User: A phenylalanine on a loop of the target offers its ring to a 66-residue minibinder. The target is an SGNH hydrolase-type esterase domain-containing protein from a Planctomycetaceae bacterium.

Target: MLVRCLIALLLLTAPQADKVRVACVGDSITFGACVADREKNCYPAVLGGLLGDRYDVRNFGVSGATLLKKGDHPWWNVDAFKSATAFNPNVVVIKLGSNDTKPQNWKNKGDFEADYKALIEHFKGLPAKPAVWVAHPVPVLKENFGINKKGVDEQQGMILKVAKEEGCGVIDLYKAVATPDLFDPDGIHPNAAGAKRIAETVSASLSPGKK

Starting binder: QPRKYTMDDPELFKAMNKVFSTAKSYKQSRRQARRAFRRLHGDEFDSEEEFDAAFEEMFEDFYERQ

A model of the two together, with the target as the first chain:
């Protein structure tokens, strides 16, 4: 609620000055793995079309990325961390956690909330003071590569707690992207229809009164 | 050139599932994947250069799904 009010205020106070910079932070699902014609149909690209020309929406998804600093591929350590920081966003959408559920990562789950808060605080410390939205990971329909349903289920309560403590909006992709027709056969990655559903859900959260 | 070494190869898929559910870093995942690829398909290549090119294509495809 508060985060939505901040986004609406930004649009009202600088309607024609500069574009609203939206950073889509995440993993392979943000990147658009398994999405046909990825450059056009990944969720950040579709979101850009939905939000319109006043928005500059950029994809900072990195396959394999974890939220956990001790994970096997921390988003903290990828080049996209530097470029998302330099982008100085007005809005950040974080969708991380799926790769954290892998057993070699989730043994460190006691750090998940603290590391999530640290990432949110990193962005909130940037000059543009972005509104931050955090997403529940999409459901796991088939458990491949160590990515698993139990870990995703455990993360929901953790993400809600972090969002409340940090003053973030929450985007319920777990609910929105729930049926097999929205997924690649691997049961982990949304297809183009799933990516569109993600973009629609994010758009509705970021611009509930947009007309 | 056909994409021969993909998730449609059941033994490769099984090996990559093991790699990506146990490896603790990108470097370790790559090393373990290369070892598995050589075990499963190494005899199919005439040279290390051809093996490495096929391995890199296979690994990039599977890693993108992480």
């Amino acid at each position: 609620m508060l985060v939505r009010c901040l986004i609406a205020l930004l649009l009202l106070t600088a309607p024609q000055a500069d574009k609203v910079r939206v950073a889509c932070v995440g993993d392979s699902i943000t990147f658009g793995a398994c999405v046909a014609d990825r450059e056009k149909n990944c969720y950040p690209a579709v979101l850009g079309g939905l939000l319109g020309d006043r928005y500059d929406v950029r994809n900072f998804g990195v396959s394999g990325a974890t939220l956990l600093k001790k994970g096997d591929h921390p988003w903290w350590n990828v080049d996209a961390f530097k470029s998302a920081t330099a982008f100085n966003p007005n809005v950040v959408v974080i969708k991380l956690g799926s790769n954290d559920t892998k057993p070699q990562n989730w043994k460190n789950k006691g750090d998940f909330e603290a590391d999530y808060k640290a990432l949110i605080e990193h962005f909130k410390g940037l000059p543009a003071k972005p509104a931050v939205w955090v997403a529940h990971p999409v459901p796991v329909l088939k458990e491949n590569f160590g990515i698993n349903k139990k870990g995703v289920d455990e993360q929901q309560g953790m993400i809600l707690k972090v969002a409340k403590e940090e003053g973030c909006g929450v985007i319920d992709l777990y609910k929105a992207v729930a049926t097999p027709d929205l997924f690649d056969p691997d049961g982990i990655h949304p297809n183009a229809a799933g990516a569109k559903r993600i973009a629609e859900t994010v758009s509705a959260s970021l611009s509930p009164g947009k007309k | 050139q056909p994409r021969k070494y993909t998730m449609d190869d059941p033994e490769l898929f099984k090996a990559m599932n093991k790699v990506f559910s146990t490896a603790k870093s990108y470097k370790q995942s790559r090393r373990q994947a290369r070892r598995a690829f050589r075990r499963l398909h190494g005899d199919e290549f005439d040279s290390e250069e051809e093996f490495d090119a096929a391995f890199e294509e296979m690994f990039e495809d599977f890693y993108e799904r992480q």

Model: That is the target's F145, which meets binder F13, N17, F20, F62 and Q66. All structures and binding outcomes here are computed, not measured.

User: The first step is A23→I with K24→M. In a binder loop, A23's backbone hydrogen-bonds to target Q104, and K24 lies near the like-charged target K107. Does this improve binding?

Model: No, it is a large predicted regression, with no reliable bound structure. Any relief of charge repulsion may be outweighed by how poorly the loop accommodates these hydrophobic side chains.

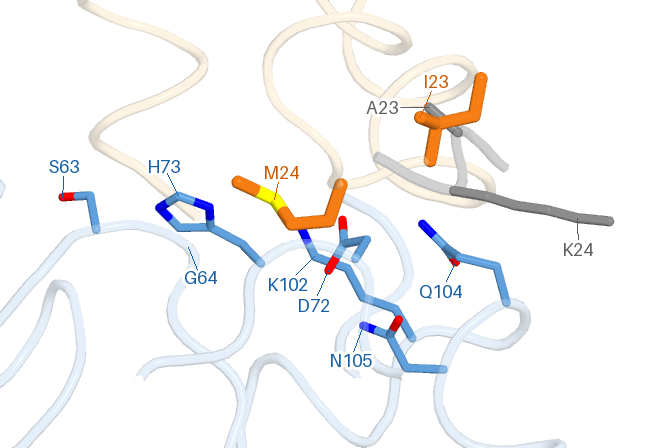
A23→I and K24→M overlaid on the earlier pose near target Q104 and K102, with old side chains gray, new ones orange and target residues blue. Only one of the repeated predictions is pictured each time, with dashes for its possible hydrogen bonds; some don't hold up in repeat predictions, and the text doesn't count them.

User: Binder P10, in helix 1, has no lasting target contact, while Y63, in helix 3, grazes target S63, G64 and H73. What happens with P10→E and Y63→Q?

Model: Predicted binding improves, making this the baseline. E10 stays clear of the target, but Q63 hydrogen-bonds to target S63's backbone. Binder M7 also gains packing on F145, and F20 a backbone hydrogen bond to target K102. An amide may suit this polar spot, though removing a helix proline could also contribute.

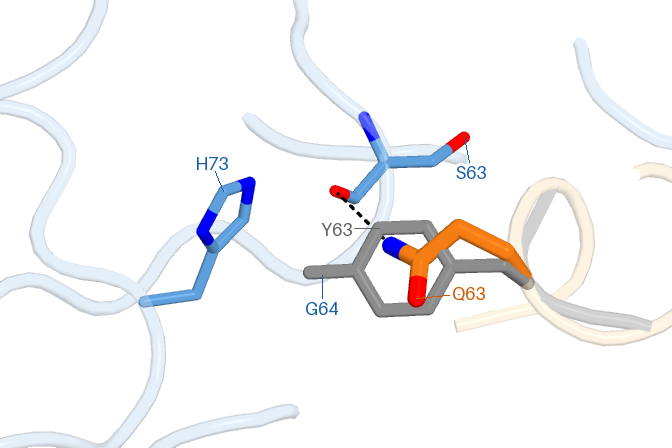
Y63→Q beside target S63, G64 and H73.

User: Neither binder K18 nor E57, both helical, consistently touches the target. Would K18→E with E57→A strengthen binding?

Model: No, it is predicted to weaken. Neither replacement reaches the target, and M7 loses its F145 contact. The contacts don't explain how.

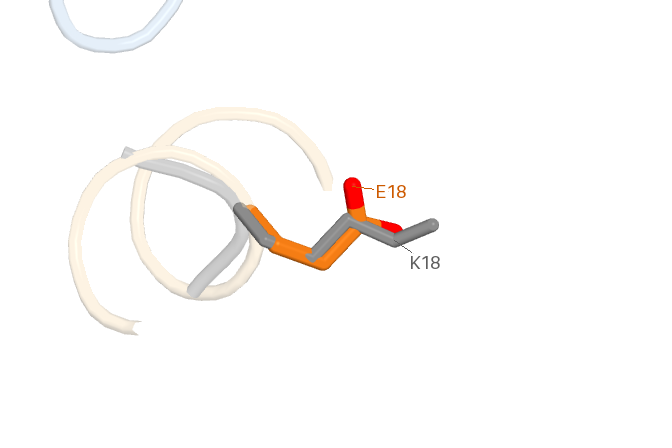
K18→E, with no target residue close enough to draw.

User: In helix 3, binder F62 rests on F145. R65 lies against target C34, forms salt bridges with D184 and D186, and has a backbone hydrogen bond with H189. Does F62→Y with R65→Y improve or worsen binding?

Model: It greatly worsens predicted binding, leaving the placement uncertain. Tyrosine may fit poorly in arginine's place, or the extra hydroxyl at 62 may crowd F145.

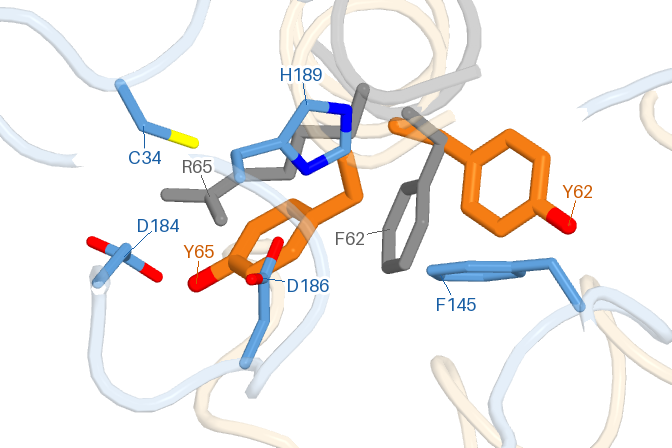
F62→Y and R65→Y overlaid on the earlier pose near target C34, F145, D184, D186 and H189.

User: Binder E50 and D61, in helix 3, make no persistent target contacts. How would affinity compare with E50→A and D61→Y?

Model: Predicted affinity is higher, and both substitutions join the baseline. Neither new residue engages the target. M7 shifts from F145 to target D186, and R65 loses both salt bridges, so those appear dispensable. The contacts leave the gain unexplained.

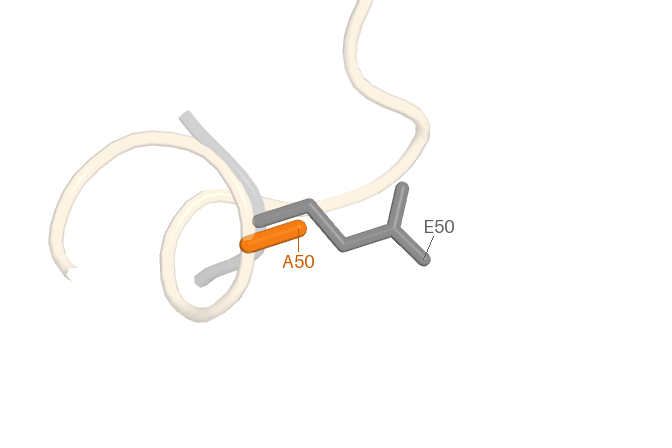
E50→A, with no target residue near enough to show.

User: Binder Y26, in helix 2, pairs backbones with target D72 and leans on H73. The terminal Q66 hydrogen-bonds to target G64, N99 and K102 and touches F145. Briefly: Y26→G with Q66→Y, and binding?

Model: Severely impaired in the prediction, with no dependable pose. Glycine removes the ring against H73, and tyrosine may be too bulky for Q66's polar niche.

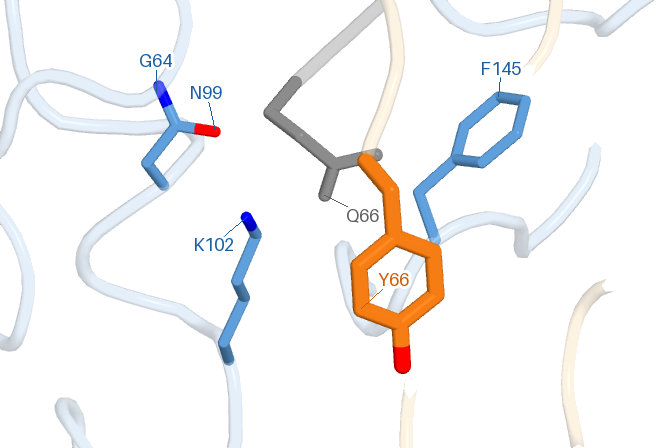
Q66→Y among target G64, N99, K102 and F145.

User: Binder loop residue S25 brushes target D72, and R65 still contacts target C34 and H189. Is S25→E with R65→V an improvement?

Model: No, predicted binding falls sharply, and no convincing complex emerges. Glutamate may repel D72, while valine is short and poorly suited to a helix.

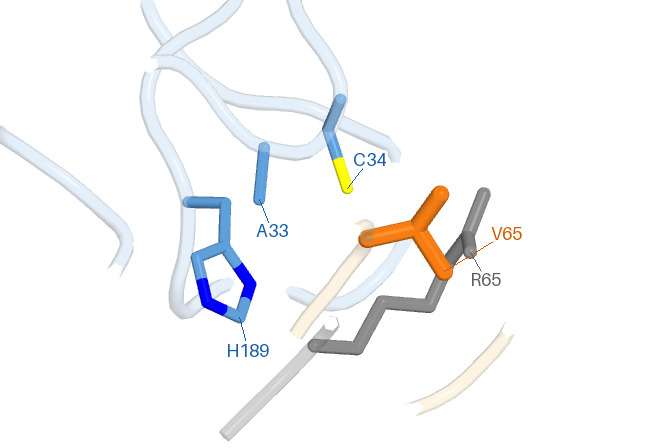
R65→V overlaid on the earlier pose near target A33, C34 and H189.

User: Binder M7, in a loop, touches target D186, and F13, in helix 1, lies against target N144 and F145. What happens with M7→F and F13→I?

Model: Modelled binding gets much weaker. Neither replacement holds a target contact. Binder S21 also loses its packing on F145, and E64 its packing on target A33. Isoleucine may lack the ring's reach, though M7→F could share the blame.

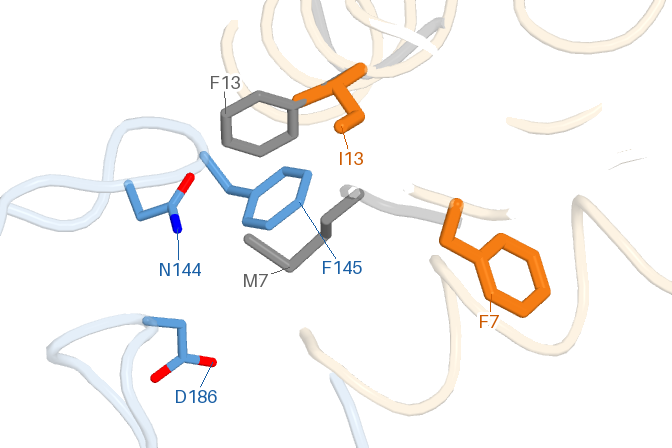
M7→F and F13→I near target N144, F145 and D186.

User: Binder F13 covers target N144 and F145, and R65 meets C34 and H189. Would F13→Q with R65→E bind more strongly?

Model: No, it is expected to bind far more weakly, and its position is unresolved. Glutamine gives up aromatic packing, and glutamate brings negative charge near target D184 and D186.

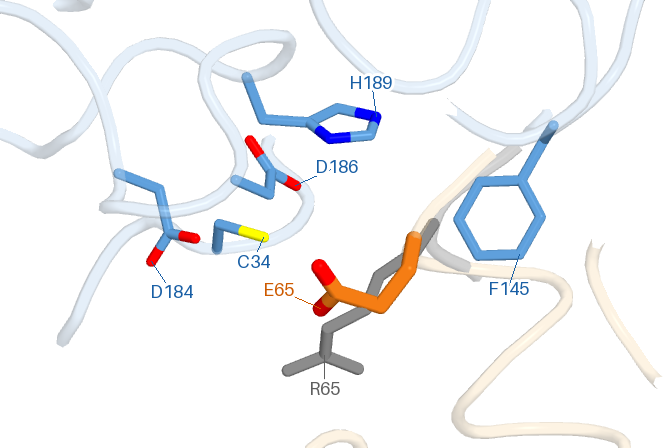
R65→E overlaid on the earlier pose near target C34, D184, D186 and H189.

User: Binder M16, in helix 1, skims F145. E64, in helix 3, rests on target F31 and A33 and has a backbone hydrogen bond with S63. Does M16→F with E64→R help or hurt?

Model: It hurts predicted binding badly, leaving no trustworthy arrangement. Both side chains grow and may crowd the site, and position 64 also reverses charge.

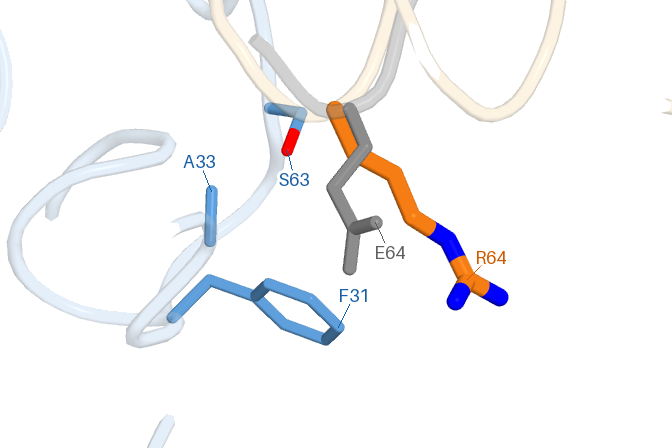
E64→R beside target F31, A33 and S63.

User: Binder F62 presses on target F145, and E64 on F31 and A33. How would affinity compare with F62→M and E64→D?

Model: Predicted affinity is lower. M62 only grazes F145, and binder S21 loses contact with it. D64 keeps the backbone hydrogen bond to target S63 but not the packing, suggesting that charge cannot make up for a shorter side chain.

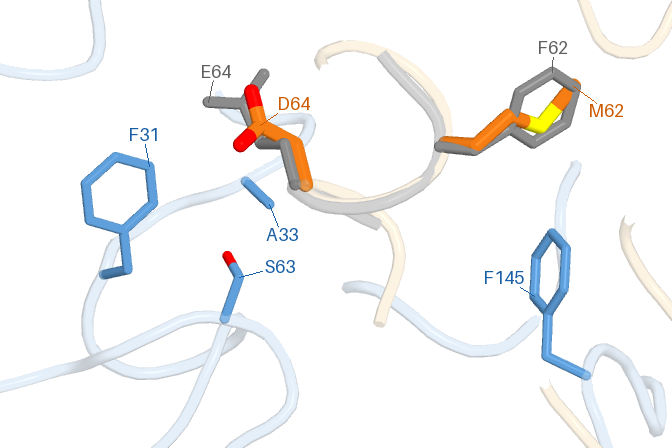
F62→M and E64→D near target F31, A33, S63 and F145.

User: Binder N17, in helix 1, touches F145 and hydrogen-bonds to its backbone, while E64 meets target F31, A33 and S63. Briefly: N17→F with E64→Q?

Model: Predicted binding is greatly impaired, with no settled pose. Phenylalanine's side chain cannot supply that hydrogen bond, and glutamine keeps glutamate's length without its charge. Either might matter.

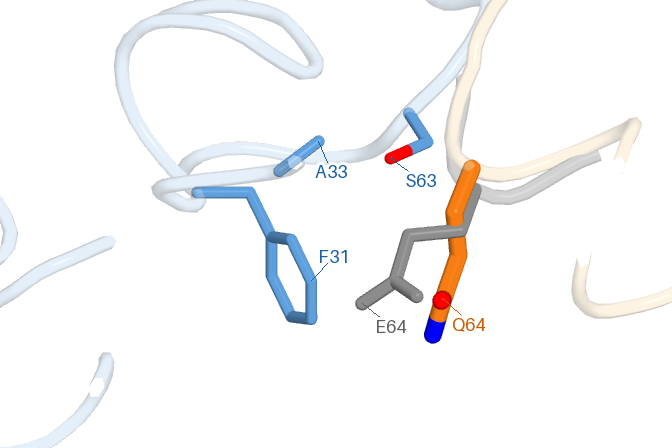
E64→Q overlaid on the earlier pose near target F31, A33 and S63.

User: Binder F13 sits on target N144 and F145, and S25 just reaches D72. Does F13→Q with S25→R improve binding?

Model: No, it is a major predicted regression, without a credible complex. Arginine could complement D72, but any benefit may be swamped by its bulk or by the loss of F13's ring.

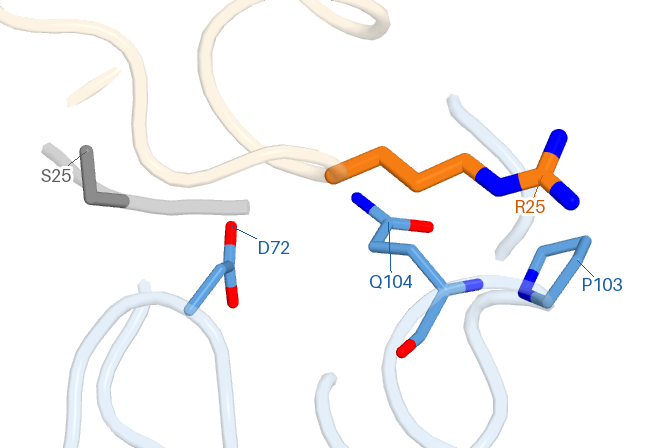
S25→R overlaid on the earlier pose near target D72, P103 and Q104.

User: Binder M16 lightly touches F145. F20, also in helix 1, packs against it and makes backbone hydrogen bonds to target K102 and Q104. What happens with M16→R and F20→Q?

Model: Computed binding drops steeply, and the binder cannot be placed reliably. Two polar replacements probably erode the hydrophobic surroundings of F145.

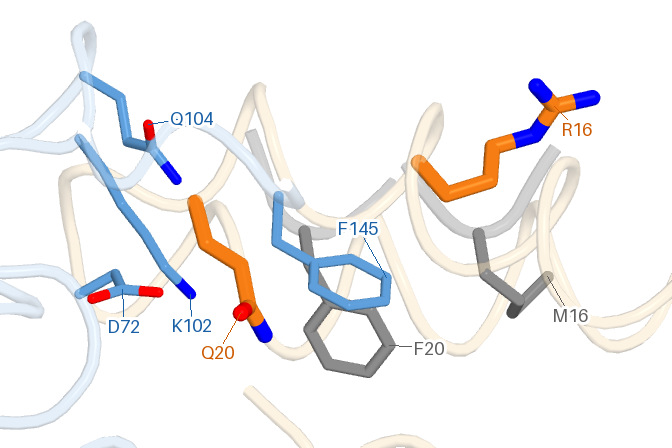
M16→R and F20→Q overlaid on the earlier pose near target K102, Q104 and F145.

User: Binder M16 and S25 only brush target F145 and D72, respectively. Would M16→I with S25→Y strengthen binding?

Model: No, predicted binding weakens greatly, with no clear pose. Such light contacts explain little, but these positions may need methionine's flexibility or serine's small size.

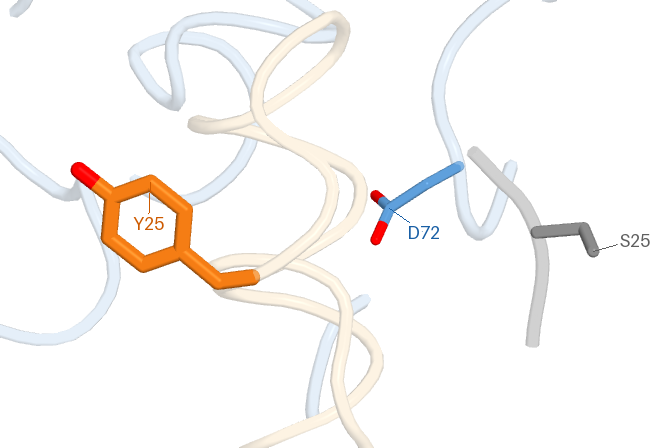
S25→Y overlaid on the earlier pose near target D72.

User: Which design is best overall?

Model: The baseline carrying P10→E, Y63→Q, E50→A and D61→Y. Its predicted binding is far better than the starting design's, and its interface is modelled with confidence.

Final binder: QPRKYTMDDEELFKAMNKVFSTAKSYKQSRRQARRAFRRLHGDEFDSEEAFDAAFEEMFEYFQERQ

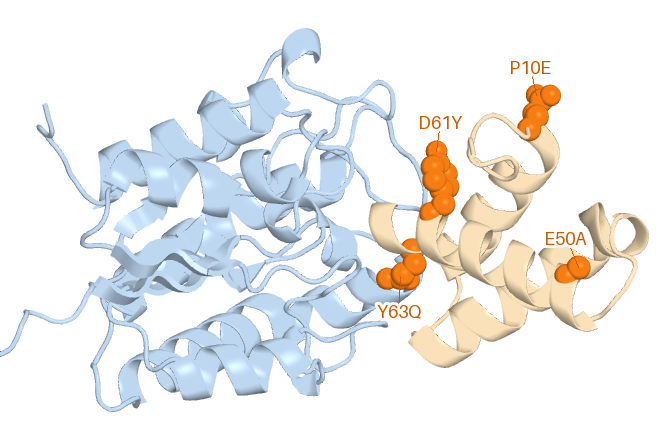
The final complex, with the target pale blue, the binder pale orange and side chains that differ from the start as orange spheres.

User: What does this target want from a binder?

Model: The predictions favor enclosing target F145 with phenylalanines at binder positions 13, 20 and 62, plus N17's amide to bond with its backbone. At the binder's C-terminus, they favor hydrogen-bonding glutamines at 63 and 66, a glutamate at 64 long enough to reach target F31 and A33, and arginine at 65 against C34. Binder Y26 adds a ring against target H73.

They disfavor variants that remove those rings, replace M16, enlarge S25, make both 23 and 24 bulky and hydrophobic, or alter positions 64 to 66. Every substitution comes paired with another, so these preferences for individual positions remain inferences.